A nanobody against cystathionine beta-lyase from Cytophagales

This site posed a problem of mixed chemistry. Its helices and a short loop set many acidic side chains beside a few basic, aliphatic and aromatic ones. A binder that covers such a surface displaces water from charged groups, and must repay that cost with polar partners or close packing.

The target was a sequence annotated as cystathionine beta-lyase from Cytophagales, possibly a single domain: MIVVKKVSDIRDLDAGFTVREKVFVEEQRVPADAEYDIYDKTAHHYLATYNGEPVGAARWRKTEKGIKLERFAVLADYRNLQVGSALLQNVLEDVQTTYPEHLIYLHAQLPAVAFYSRHGFIKEGEIFSECAIDHYKMVYKA

The starting binder was a 114-residue nanobody: QVQLVETGGGLVQPGGSLRLSCTASGFTVRKMIMTWYRQAPGKQRELVAVIWAGSDDTNYTDSVRGRFTISRDNTKNMVYLQMNSLKPEDTAVYYCNVFGRTSWGQGTQVTVSS

The two are predicted to dock like this:
Amino acid sequence: MIVVKKVSDIRDLDAGFTVREKVFVEEQRVPADAEYDIYDKTAHHYLATYNGEPVGAARWRKTEKGIKLERFAVLADYRNLQVGSALLQNVLEDVQTTYPEHLIYLHAQLPAVAFYSRHGFIKEGEIFSECAIDHYKMVYKA
Amino acid sequence: QVQLVETGGGLVQPGGSLRLSCTASGFTVRKMIMTWYRQAPGKQRELVAVIWAGSDDTNYTDSVRGRFTISRDNTKNMVYLQMNSLKPEDTAVYYCNVFGRTSWGQGTQVTVSS
Repeated sequence: MIVVKKVSDIRDLDAGFTVREKVFVEEQRVPADAEYDIYDKTAHHYLATYNGEPVGAARWRKTEKGIKLERFAVLADYRNLQVGSALLQNVLEDVQTTYPEHLIYLHAQLPAVAFYSRHGFIKEGEIFSECAIDHYKMVYKA
Repeated sequence: QVQLVETGGGLVQPGGSLRLSCTASGFTVRKMIMTWYRQAPGKQRELVAVIWAGSDDTNYTDSVRGRFTISRDNTKNMVYLQMNSLKPEDTAVYYCNVFGRTSWGQGTQVTVSS
């Protein structure tokens, strides 16, 4: 059973950071000081559990350009169980309730573009590189 | 390589105080969310205190709020845990880490006993 919740206590936040560590730092080899940043304090965090085990994390924050979705991570062994979709749907629901008039966007790594496209995001602009990884900006159109 | 070394543990009487130190290398503590955890015998490791990057805001578990203070010294690249009004239930091995990191140091033993 997949449960997604908005993080409201420090133990759930710690669990989400552990998922990000395993996915971005350990698996993708992102430097730790690039993965964790000053925005983690003020961002809105989400935790996904599968049968009570932490398996997914995400965050969003308000920027000058709109609402940026970031740090979507699902543990490798759980990637075909719709955890990512559950995370994204919960985040979108909360963002649209809180900021119904704001642009919602993200920077998708190329392998994730198809996933976001299936959930109402459209590519905008050209490929760009962040941390030596190619990305597209994608904007939520519904 | 990221390394964290915990020191300052020891035997202390109930009501006493102790200051733990964490020496970091391979990264800058100023840029990271730093944490103290503890593990009592037969129990799972639990989060005790957090100090946030940037503003240095802090969070504590309820059992230590008002008694423990986490701080950092960016010039020495160190993190501290000041523990006051210690109780026997504070007896544990204490670990310093980066929030969410899955690798652990040896920790430092704190024993509160008369």

Numbering runs sequentially along each chain and follows no antibody scheme. Every structure and every shift in binding came from computation, and none was checked by experiment. Each variant was made from, and compared with, the best design so far, called the baseline. Swaps always refer to binder residues.

1. F99Q replaced an aromatic ring in CDR3 with a polar amide. The starting design had no reliable placement on the target, so F99 had no known partners. For F99Q, predicted binding was lower. The variant could not be placed either, leaving no contacts to explain the drop.

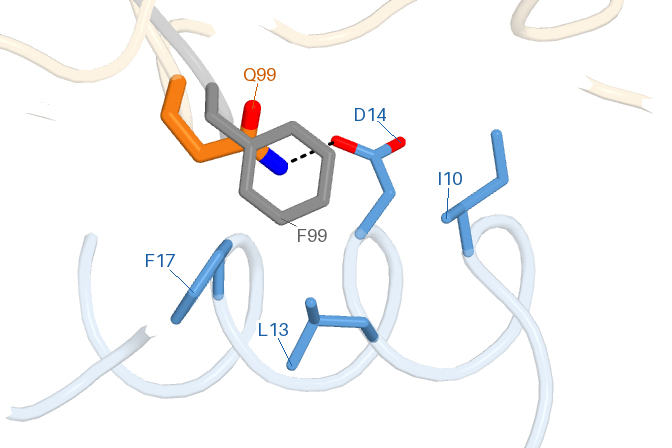
F99Q near target I10, L13, D14 and F17, with the old side chain in gray, the new one in orange and target residues in blue. Throughout, dashed lines are the polar contacts of just the one model drawn; the text follows the consensus of the predictions, so the two can differ.

2. F99P changed the same residue, whose partners were still unknown. With proline in the binder, computed affinity fell. The pose remained uncertain. Proline restricts the backbone and removes an amide hydrogen, but losing the aromatic ring could account for both results at this position.

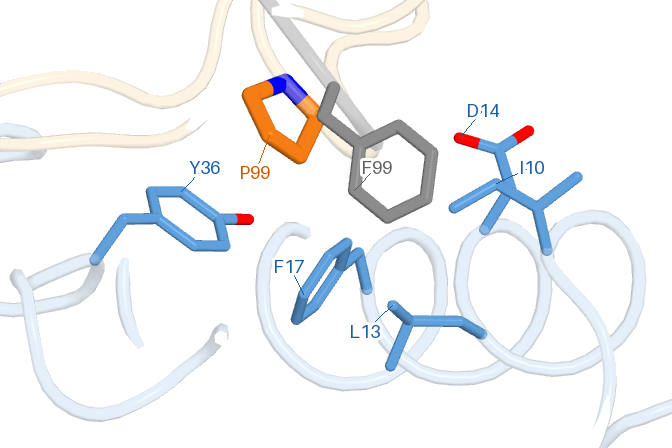
F99P with target I10, L13, D14, F17 and Y36.

3. G100N+T102V altered two more CDR3 residues without assignable contacts. This variant was predicted to be a weaker binder than the baseline. No dependable pose emerged, and the effects of the swaps could not be separated. The starting design remained the baseline.

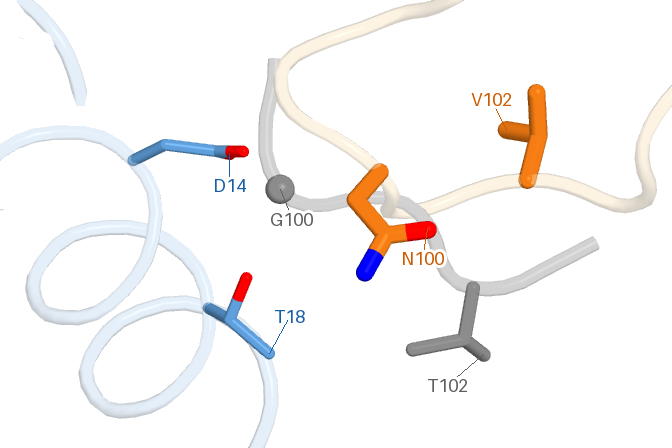
G100N+T102V near target D14 and T18, with the old binder laid onto the new pose.

4. I33H exchanged a CDR1 isoleucine, also without known partners, for histidine. The variant's modelled binding outperformed the baseline, and a credible pose appeared. H33 lay against target F17, Y36 and D40, and hydrogen bonded to D40 and the backbone of D37. Histidine probably suited this spot because its ring can both pack against aromatics and satisfy polar groups. I33H was carried forward.

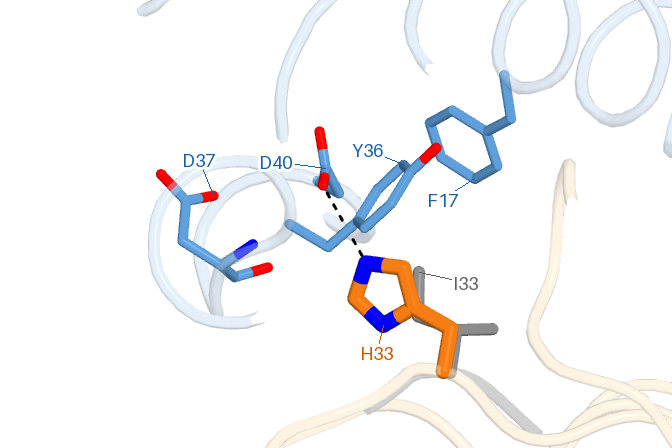
I33H with target F17, Y36, D37 and D40.

5. A53K lengthened a CDR2 residue that had only grazed target I38. For A53K, predicted binding was much higher. K53 rested against target D37 and hydrogen bonded to the backbone of D33 and Y36, while binder K31 gained a salt bridge to D33. A long, positive side chain could apparently reach backbone carbonyls in this acidic stretch, which alanine could not. A53K joined the baseline.

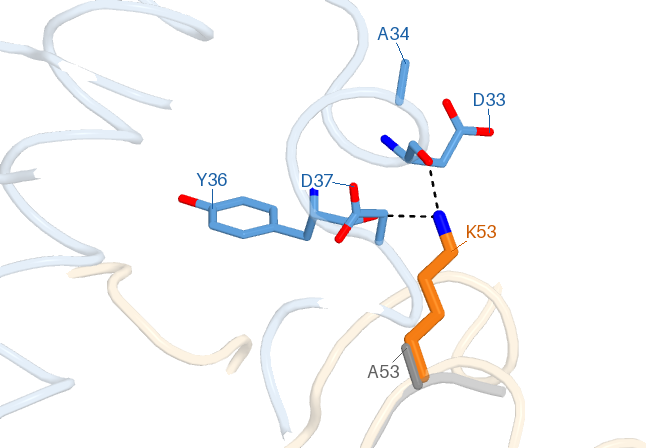
A53K with target D33, A34, Y36 and D37.

6. D57S removed a CDR2 carboxylate that had touched target K41 and formed a salt bridge with it. With serine in its place, computed affinity held about level. S57 still met K41, without the charge pairing. The bridge probably contributed little, as is common when water competes for both partners. The baseline kept D57.

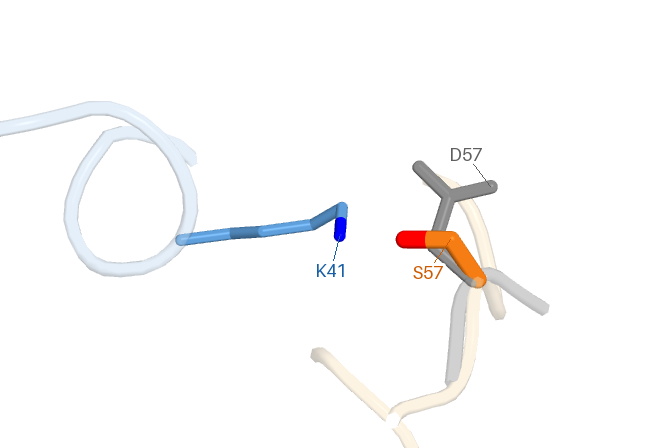
D57S beside target K41.

7. M32I replaced a CDR1 methionine that had lain against target A32, D33 and Y36. The variant was a weaker predicted binder. I32 kept A32 and Y36 but lost D33. Binder K31 also left D33, and G100 lost a backbone hydrogen bond to target T18. New contacts from binder L47 to target D14 and binder T102 to target E26 did not compensate. Isoleucine branches close to the backbone, which may have fitted poorly here, and M32 stayed.

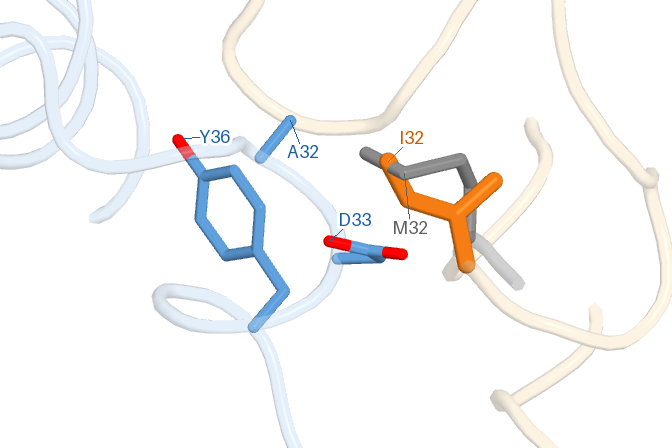
M32I with target A32, D33 and Y36.

8. T102I made a CDR3 residue that had brushed target T18 more hydrophobic. The variant's modelled binding roughly paralleled the baseline. I102 made only glancing contact with target T18 and K22, so the added hydrocarbon probably had little to bury against. The swap was not kept.

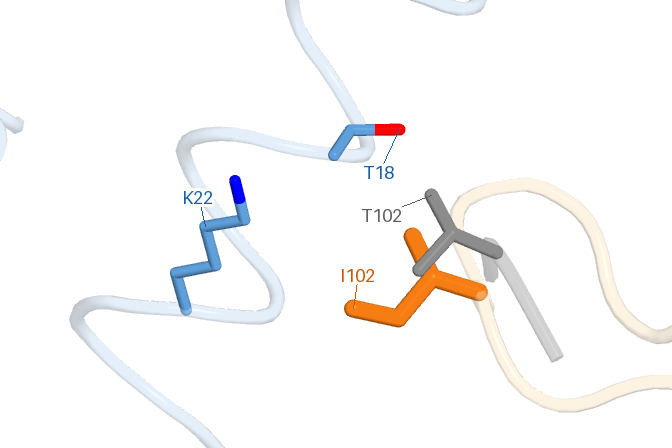
T102I near target T18 and K22.

9. F99H changed a ring that, in the baseline's pose, sat against target L13, D14 and F17. For F99H, predicted binding was lower. H99 gained a hydrogen bond to D14 and kept F17, but lost L13. Binder L47 reached D14, while salt bridges from binder D57 to target K41 and binder R101 to target E21 disappeared. Like the glutamine and proline results, this suggested a need for a large hydrophobic ring, and F99 stayed.

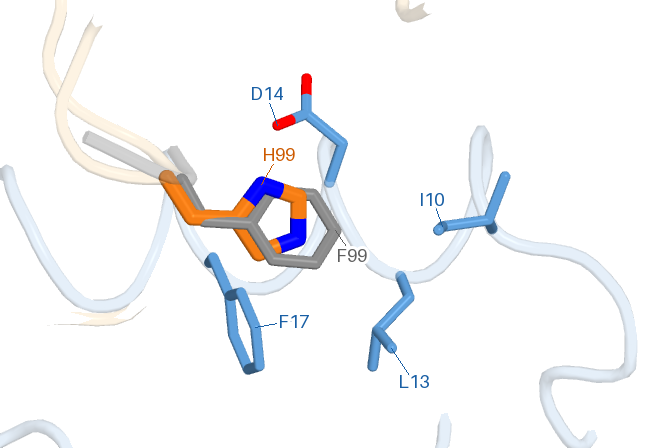
F99H with target I10, L13, D14 and F17.

10. K53N+D57Y replaced both the lysine that bonded to the backbone of target D33 and Y36 and the aspartate paired with target K41. With these swaps in the binder, computed affinity fell sharply. N53 kept the Y36 bond and D37 contact but missed D33. Y57 touched K41 without a salt bridge, and binder R101 parted from target E21. Since D57S had been tolerated, the lost reach and charge at 53 were the likelier cause, though tyrosine's bulk could also have hurt. Neither swap was kept.

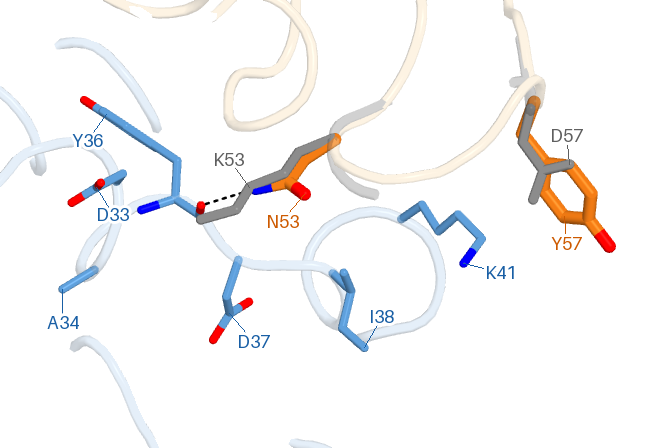
K53N+D57Y with target D33, Y36, D37 and K41.

11. H33I+W52F undid the histidine, with its bonds to target D37 and D40, and shrank a CDR2 tryptophan that had covered target L13, F17, D40 and K41. This variant was predicted to be a far weaker binder, and was dropped. It no longer had a trustworthy pose. That echoed the earlier designs with I33, but the share due to W52F remained unknown.

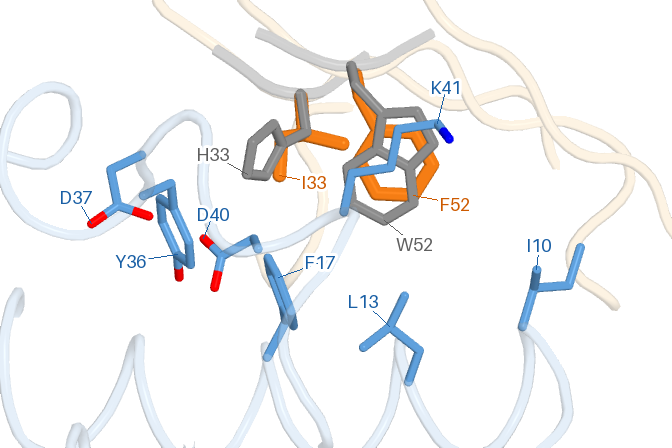
H33I+W52F with target L13, F17, Y36, D37, D40 and K41.

12. W52A alone removed the indole that spanned target L13, F17, D40 and K41. The variant's modelled binding underperformed the baseline by a wide margin. The pose became uncertain even with H33 present, suggesting that the broad ring was an anchor in its own right. W52 stayed.

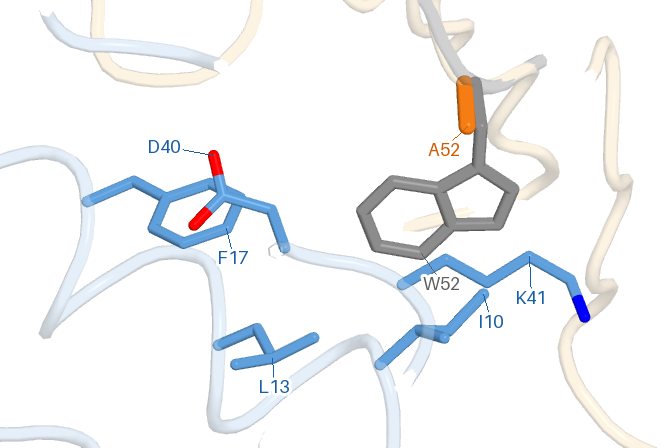
W52A near target L13, F17, D40 and K41, with the variant laid onto the earlier design's pose.

13. K31S shortened the CDR1 lysine that had leaned on target D33 and formed a salt bridge with it. For K31S, predicted binding was essentially steady. S31 scarcely reached D33, so this bridge also seemed dispensable, and its loss was unlikely to explain the M32I result. The baseline was unchanged.

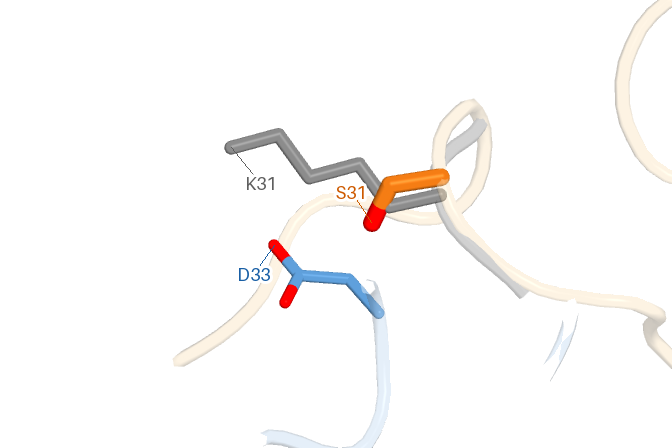
K31S beside target D33.

14. M32L+K53R changed the methionine against target A32, D33 and Y36, and the lysine bonded to the neighboring target backbone. With both in the binder, computed affinity rose. L32 kept A32 and D33 but released Y36. R53 preserved the backbone bonds and D37 contact and also reached target I38. Binder L47 met target D14 and binder T102 bonded to target E26, while the K31 and D57 salt bridges were lost. Arginine's broader charged group may have helped, but neither swap was tested alone. Both entered the baseline.

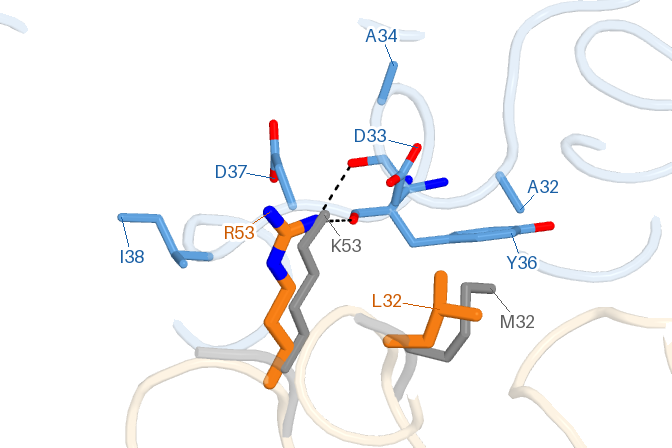
M32L+K53R with target A32, D33, Y36, D37 and I38.

15. L32I+G54D replaced the leucine against target A32 and D33, and a CDR2 glycine that had just skimmed target I38. The variant was a weaker predicted binder and was set aside. D54 packed against I38, while I32 touched only A32. Isoleucine had again lost D33, but adding negative charge near an acidic loop, or removing glycine's flexibility, could also have contributed.

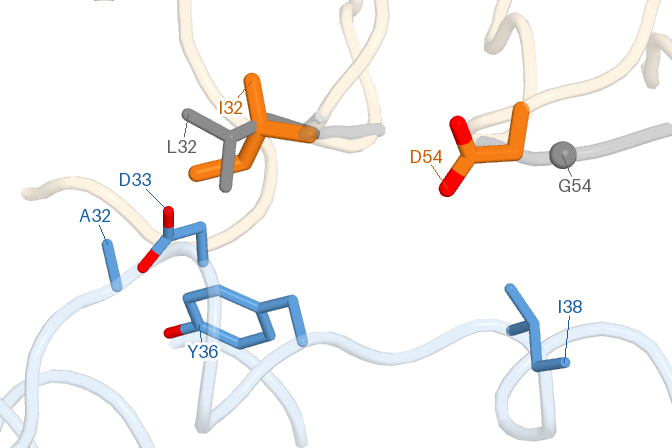
L32I+G54D with target A32, D33, Y36 and I38.

The best design was variant 14, which carried M32L+I33H+A53R relative to the start. It had a confidently modelled interface and far stronger predicted binding than the starting nanobody.

Its sequence was: QVQLVETGGGLVQPGGSLRLSCTASGFTVRKLHMTWYRQAPGKQRELVAVIWRGSDDTNYTDSVRGRFTISRDNTKNMVYLQMNSLKPEDTAVYYCNVFGRTSWGQGTQVTVSS

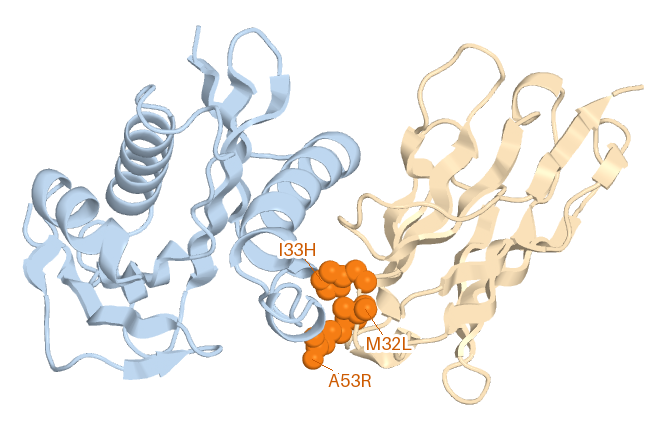
The final complex, with the target in pale blue, the binder in pale orange and side chains that differ from the start as orange spheres.

The predictions favored a core of binder rings around target F17: histidine at 33 to bond with target D37 and D40, and tryptophan at 52 and phenylalanine at 99 to cover target L13 as well. They favored a long, positive side chain at 53 to reach the backbone of target D33 and Y36, and leucine or methionine at 32 against target A32 and D33. The binder's Y37, E46, L47, N59 and T61 contacted the target helix bearing I10, R11 and D14, but were never varied.

Binder positions 31, 57 and 102 each tolerated a swap, so the salt bridges at 31 and 57 appeared optional. The predictions disfavored isoleucine at 32 or 33, removing the ring at 52, and polar residues or proline at 99. Asparagine at 53 and aspartate at 54 were also suspect, though each was tried only alongside another swap.